A methionine sat on an exposed strand of the target, the prophage CP4-57 integrase from Erwiniaceae, offering a hydrophobic foothold in a site rich in arginine, lysine and serine.

Target sequence, possibly a single domain of the protein: MARQTKPLNNTEVKNAKVAGRALVLYDGDALELQVTPGGSKLWRFRYYKPFTRKRAMISFGSYPSVSLSEPRQNRESARALLSKDVNPQEH

Starting minibinder: DGSRLEMKFYIRKGEDRPALVVTYFIEDKNGDSVLGIHYFDFDEYTADEAADEMRDILEDALEEYGQSTSYIDDYLDEVKDAFEEYKAEQ

Predicted structure:
């Protein structure tokens, strides 16, 4: 059962920082912002592959080149494919 | 020696600003996998900056799968070469 969290806002994304350790912020519905020790902010969507149930991830790009709204759209597209048992990595 | 990194390059065209598009795919022996798609606008990045960001991206992805990062320098050189080549075509 997926746990719903409070969605991110632009200020939280802009101000996210790490102090020597990776930080993960959650937008909900499997979309996360990974802040690496190097300072990159990566949009990531995690899921399990249909049928095989192997772990999968798609990186939708980096903040700020990719704003918060784009990965949300990409998440919704990926979730729609998953609801039809289609692996978004293969689409 | 399991699955290894696959990387591809192309140009983003259309109404958006032109950019190098870098895609990468990593799959381990267990069938777990990552697909990444990243954009580097030619007027916002240097080749070195694009490679530096790709290093950070690839190290993060490979470390999550418990894989060595010792071999990525050649891929980062490819990022720089592709960036310079495609930028010159603009």
């Amino acid at each position: 059962m997926a746990r719903q969290t409070k969605p991110l806002n632009n200020t939280e994304v802009k101000n996210a920082k790490v102090a020597g350790r990776a930080l993960v912020l959650y937008d909900g519905d499997a979309l996360e912002l990974q802040v690496t020790p190097g300072g990159s902010k990566l949009w990531r969507f995690r899921y399990y592959k249909p049928f095989t149930r192997k772990r999968a991830m798609i990186s939708f790009g980096s903040y700020p080149s990719v704003s918060l709204s784009e990965p949300r759209q990409n998440r919704e597209s990926a979730r729609a494919l998953l609801s039809k048992d289609v692996n978004p990595q293969e689409h | 020696d399991g699955s290894r990194l696959e990387m591809k390059f192309y140009i983003r065209k259309g109404e958006d600003r032109p950019a190098l598009v870098v895609t990468y795919f990593i799959e381990d022996k267990n069938g777990d996998s990552v697909l990444g798609i990243h954009y580097f606008d030619f007027d916002e990045y240097t080749a070195d900056e694009a490679a530096d960001e790709m290093r950070d991206i690839l190290e993060d992805a490979l470390e999550e799968y418990g894989q060595s990062t010792s071999y990525i320098d050649d891929y980062l050189d490819e990022v720089k070469d592709a960036f310079e080549e495609y930028k010159a075509e603009q």

The binder's third strand paired with the target backbone at that methionine, M57, and at R55, S59 and G61. Its first helix presented acidic side chains to the target's Q34, T36, S40, R44, R46 and S62. All structures here were computed, and every effect on binding is a prediction, not a measurement.

## Variant 1: T23E and L35E

Judged against the starting design, T23E with L35E conferred greatly diminished predicted binding. Binder L35 had paired with the backbone of target M57 and S59 and rested against Q89, while binder T23 had no lasting contact. The variant could not be placed reliably. A charge at position 35 may have been unwelcome, but neither mutation was tested alone.

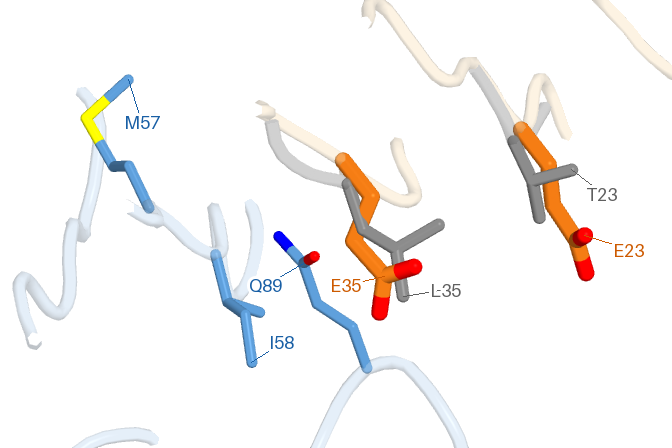
L35E and T23E near target M57, I58 and Q89, with old side chains gray, new ones orange and target residues blue. Here and below, any dashes link polar atoms that lie close in one sampled model; the text goes by what most predictions agree on, which may be fewer bonds.

## Variant 2: L35I and D60N

Predicted binding after L35I and D60N remained comparable, so the starting design stayed. Binder I35 preserved leucine's contacts. On the first helix, N60 retained the hydrogen bond to target Q34 and the contact with T36, but the neutral amide gave up aspartate's salt bridge to R44.

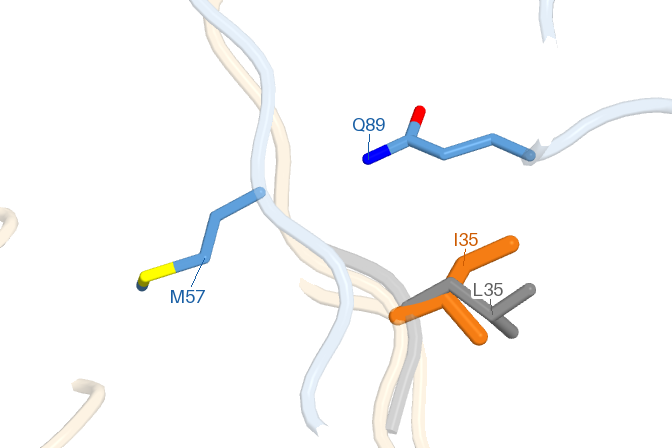
L35I beside target M57 and Q89.

## Variant 3: H38N and Y86L

H38N with Y86L made for a better predicted binder, and both were carried forward. On the third strand, H38 had hydrogen-bonded to target S59 and S62, whereas asparagine only grazed G61 and S62. Binder position 86, in the second helix, had no persistent contact before or after. These contacts did not explain the gain.

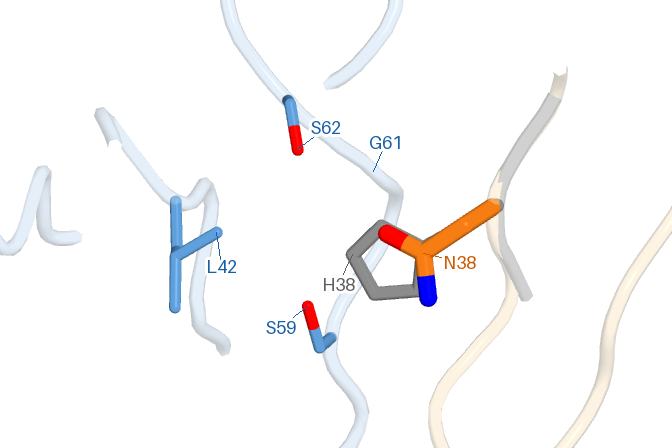
H38N among target L42, S59, G61 and S62.

## Variant 4: E27D and I57M

According to the structural model, E27D with I57M sharply decreased binding. Shortening E27, on the binder's second strand, removed its salt bridge to target K49. The new methionine still met target L42 and also reached G61 and S62, but neighboring binder D56 lost its hydrogen bond to target T36. Either polar loss could have outweighed the added packing.

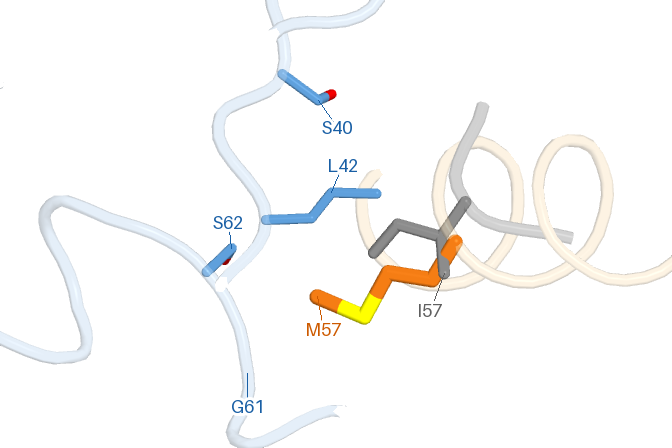
I57M with target S40, L42, G61 and S62.

## Variant 5: G31I

The G31I variant looked like a far worse predicted binder than the best design so far. The backbone of G31, at the start of the binder's third strand, had hydrogen-bonded to target K49. With isoleucine, no dependable complex emerged. Glycine tolerates tight spaces and unusual backbone angles, and this position probably required one or the other.

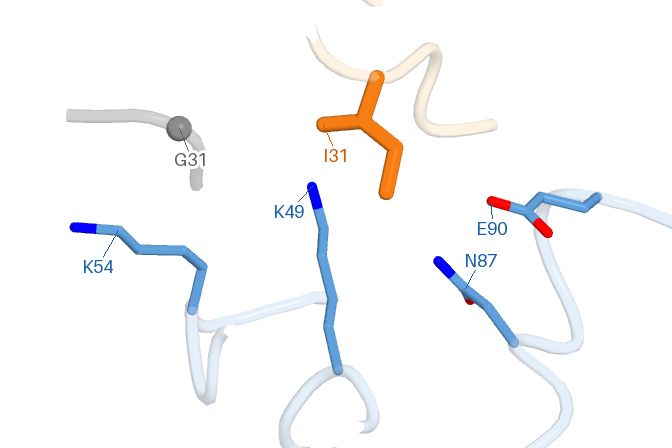
G31I overlaid on the earlier pose, near target K49, K54, N87 and E90.

## Variant 6: G36E and I37L

Compared with the best design so far, G36E with I37L conferred much weaker predicted binding. Binder G36 had brushed target S59, and binder I37 had paired with the backbone of S59 and G61. The variant's placement was uncertain. Glutamate may have crowded the paired strands, though leucine could have contributed.

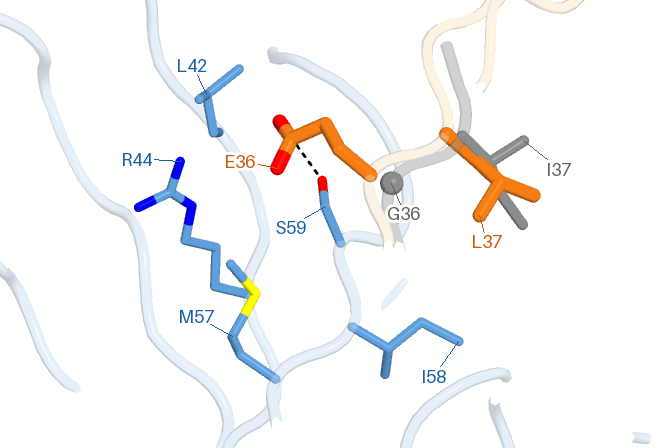
G36E and I37L near target L42, R44, M57, I58 and S59.

## Variant 7: S33K

Predicted binding deteriorated severely after S33K. Binder S33 had hydrogen-bonded to target K49 and Q89 while its backbone paired with R55 and M57. The lysine variant found no convincing binding position, plausibly because a long, positive side chain could not replace a small hydroxyl next to the target's own lysine.

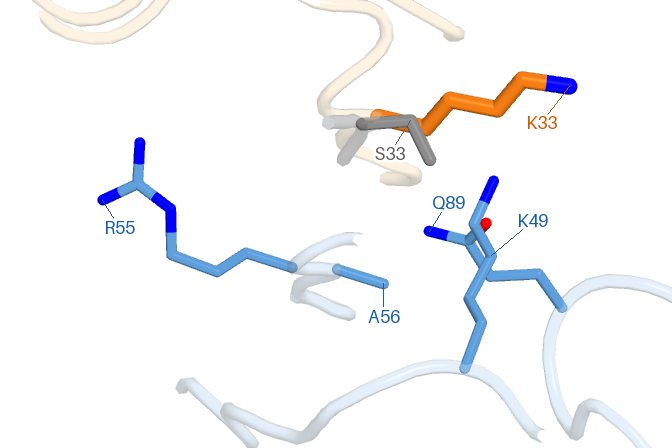
S33K beside target K49, R55, A56 and Q89.

## Variant 8: D32Q and L35E

D32Q with L35E made for a much worse predicted binder, with no reliable docking. Binder D32 had lain against target R55 and hydrogen-bonded to its backbone, while binder L35 had leaned on Q89. This repeated loss with L35E cast suspicion on a charge there, although another mutation again accompanied it.

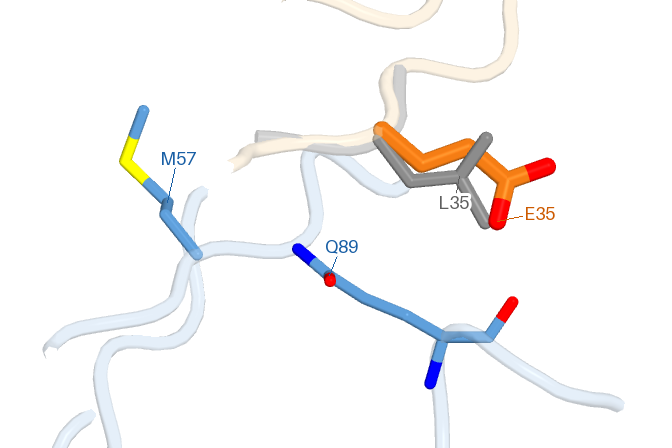
L35E superimposed on the earlier pose, beside target M57 and Q89.

## Variant 9: E27T and L35F

In the model, E27T with L35F decreased binding. Binder F35 maintained the strand pairing and the contact with target Q89, but the short, neutral T27 lost the salt bridge to target K49. The missing charge, the added bulk or both may have been responsible.

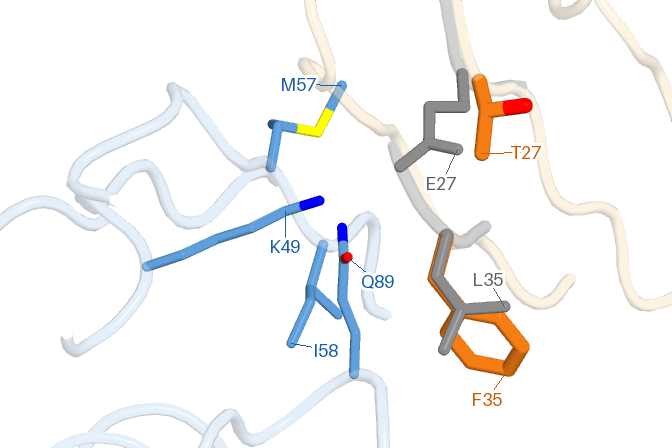
L35F and E27T with target K49, M57, I58 and Q89.

## Variant 10: D56S and Y65L

The variant with D56S and Y65L, both in the first helix, looked like a worse predicted binder than the best design so far. Binder D56 had hydrogen-bonded to target T36 and S40 and touched G38, whereas serine held only S40. Binder position 65 lost its faint contact with target M57. New contacts nearby, including a salt bridge from binder E64 to target R55, apparently did not compensate.

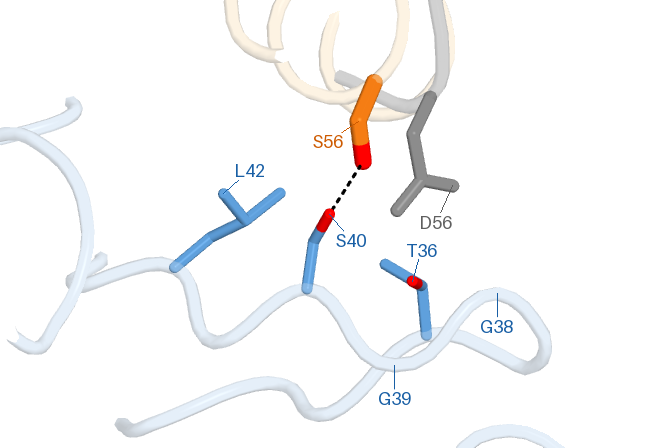
D56S facing target T36, G38, G39, S40 and L42.

## Variant 11: L35Y

Judged against the best design so far, L35Y conferred diminished predicted binding. Tyrosine preserved leucine's contacts with target M57, S59 and Q89, yet the salt bridge between binder E27 and target K49 disappeared. This single mutation suggested that an aromatic ring here could disturb neighboring interactions.

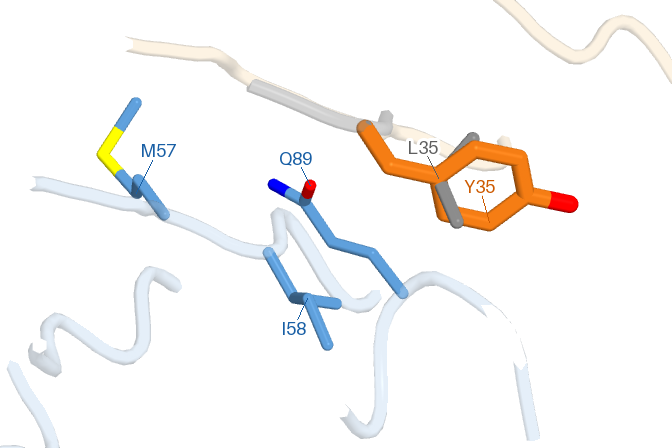
L35Y next to target M57, I58 and Q89.

## Variant 12: N38S and E64W

Computed binding deteriorated after N38S and E64W. Binder position 38 lost only glancing contacts with target G61 and S62. On the first helix, tryptophan exchanged E64's salt bridges to target R44 and R46 for packing against R55, A56 and M57. That basic patch seemed better served by an acid, though E64W was not isolated.

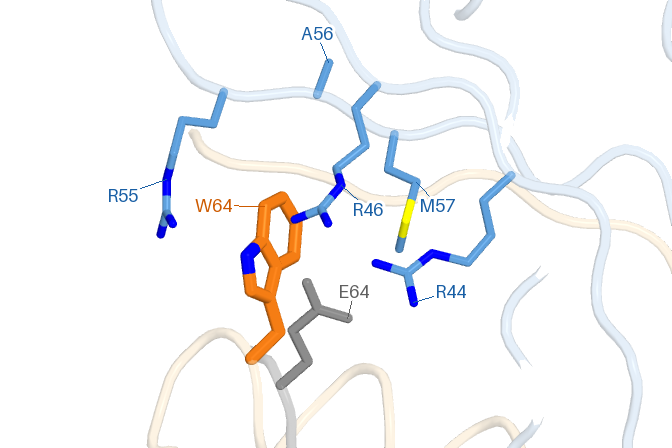
E64W among target R44, R46, R55, A56 and M57.

## Variant 13: D32W and E53Y

D32W with E53Y made for a far worse predicted binder. Binder D32 had hydrogen-bonded to the backbone of target R55, and E53, on the binder's first helix, to target S62. No trustworthy complex remained. Large aromatics may have fitted poorly at either polar site.

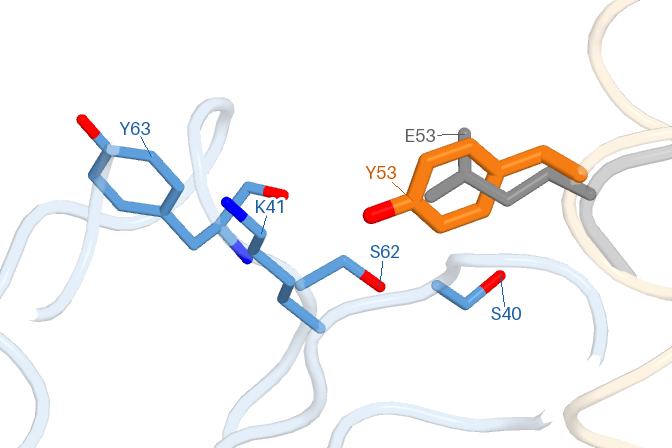
E53Y laid onto the earlier pose, near target S40, K41, S62 and Y63.

## Variant 14: E27Q and S33E

According to the model, E27Q with S33E greatly decreased binding and left the binder's position unresolved. Both original residues had engaged target K49, so moving the negative charge from binder position 27 to 33 was evidently no substitute. Together with S33K, this hinted that position 33 needed a small side chain more than either charge.

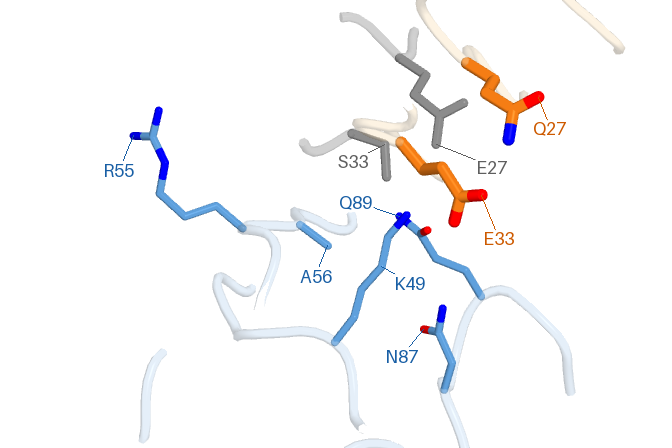
S33E and E27Q near target K49, R55, A56, N87 and Q89.

## Variant 15: E53L and D56F

The E53L and D56F variant looked like a much worse predicted binder than the best design so far. Leucine settled against target S40 and L42, and phenylalanine against Q34, T36, P37 and L42. However, the acids' hydrogen bonds to target T36, S40 and S62 vanished, as did binder E64's salt bridge to R44. Hydrophobic contact appeared a poor exchange on this hydroxyl-rich surface.

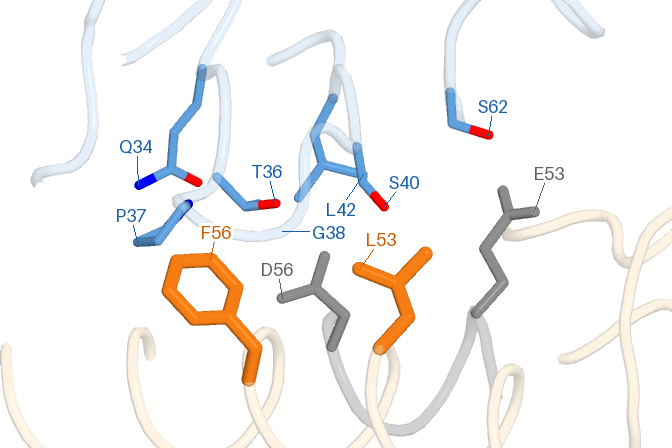
D56F and E53L with target Q34, T36, P37, G38, S40, L42 and S62.

## Variant 16: I57Y

Relative to the best design so far, I57Y conferred weaker predicted binding. Tyrosine kept isoleucine's contact with target L42, touched S40 and hydrogen-bonded to S62, but binder D56 lost its bond to the S40 backbone. As in the variant containing I57M, a longer side chain may have unsettled its neighbor.

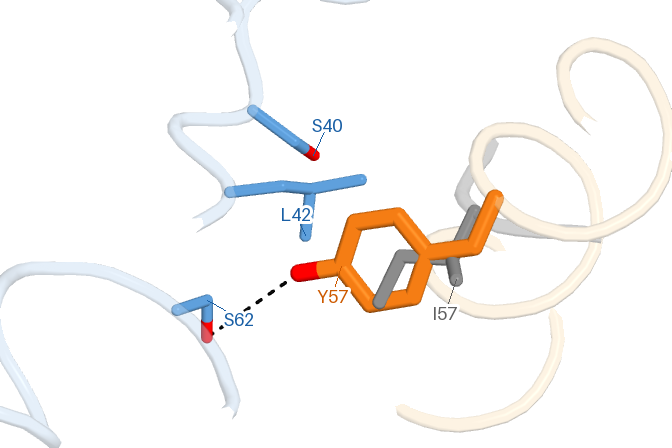
I57Y beside target S40, L42 and S62.

## Variant 17: G2P and P18V

Predicted binding improved after G2P and P18V, and both were kept. Neither binder position, in the N-terminal loop and second strand respectively, made sustained contact with the target before or after, so the interface offered no explanation. Valine generally suits strands better than proline, making an effect on the binder's own fold one possibility.

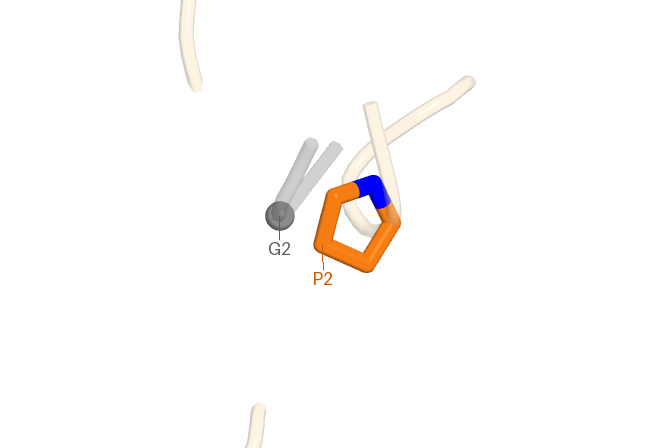
G2P, with the old binder laid onto the new pose and no target residue close enough to draw.

## Variant 18: D60N

D60N made for a better predicted binder and was carried forward. In the best design so far, binder D60 had merely rested against target T36, without its starting bonds to Q34 and R44. Asparagine kept that contact and hydrogen-bonded to Q34, while binder Y65 gained packing against target M57. With no salt bridge left to lose, the amide may have cost less than in variant 2, where L35I was also present.

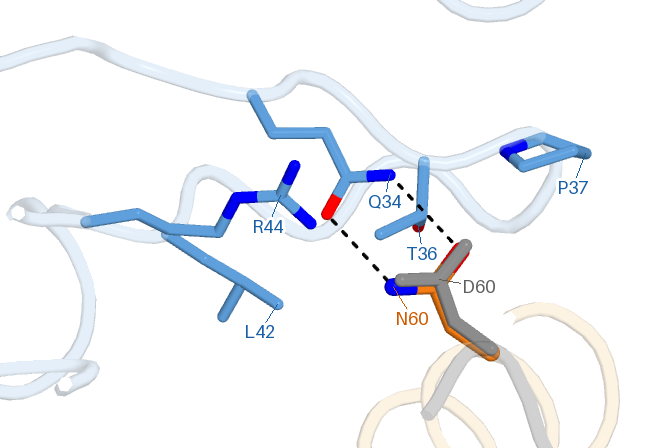
D60N among target Q34, T36, P37, L42 and R44.

## Variant 19: Y24Q and F25Y

In the model, Y24Q with F25Y strongly decreased binding, and no credible bound arrangement emerged. These residues of the binder's second strand had only skimmed target S59 and Q89, respectively. Such light contacts did not account for the loss, which might have reflected disturbed packing within the binder.

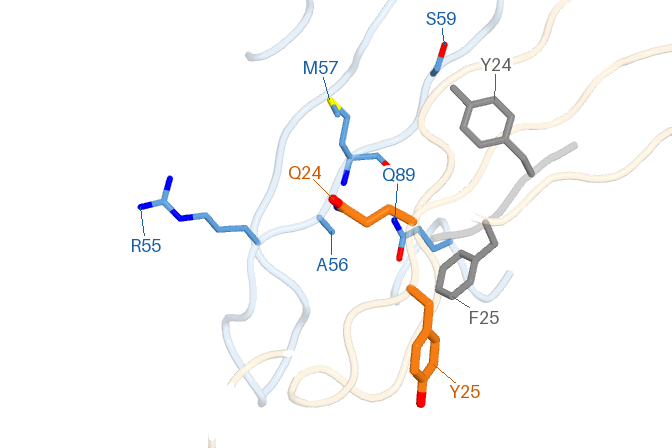
Y24Q and F25Y overlaid on the earlier pose, near target R55, A56, M57, S59 and Q89.

## What the target wanted

The best design overall was variant 18, which carried G2P, P18V, H38N, D60N and Y86L and was predicted to bind far better than the starting design.

Final sequence: DPSRLEMKFYIRKGEDRVALVVTYFIEDKNGDSVLGINYFDFDEYTADEAADEMRDILENALEEYGQSTSYIDDYLDEVKDAFEELKAEQ

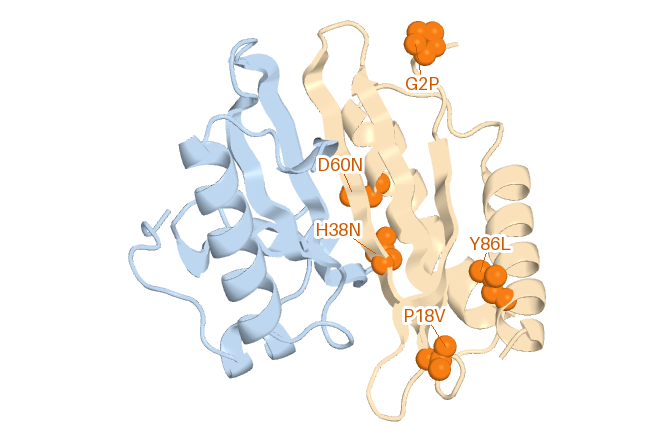
The final complex, with the target pale blue, the binder pale orange and side chains that differ from the start as orange spheres.

The predictions favored a binder strand whose positions 33, 35 and 37 paired with the target backbone from R55 to G61. That strand fared best with glycine at 31, a small hydrogen-bonding serine at 33 and leucine or isoleucine at 35. Binder D32 met target R55, and binder V34 and Y65 covered target M57.

Around the strand, the models favored polar matches: acids at binder 27 for target K49 and at binder 64 for R44 and R46, with binder E53 and D56 bonding to the target's serines and threonine. Isoleucine at binder 57 suited target L42, and an amide at binder 60 suited Q34. Support for the acids came mostly from paired mutations, so their individual importance remained less certain.

The predictions argued against bulk at binder 31, long charged residues at 33, glutamate or aromatics at 35, longer side chains at 57, and trading the helix's polar bonds for hydrophobic contact. They also favored some mutations with little or no target contact, though Y24Q with F25Y showed that lightly engaged positions could be costly to change.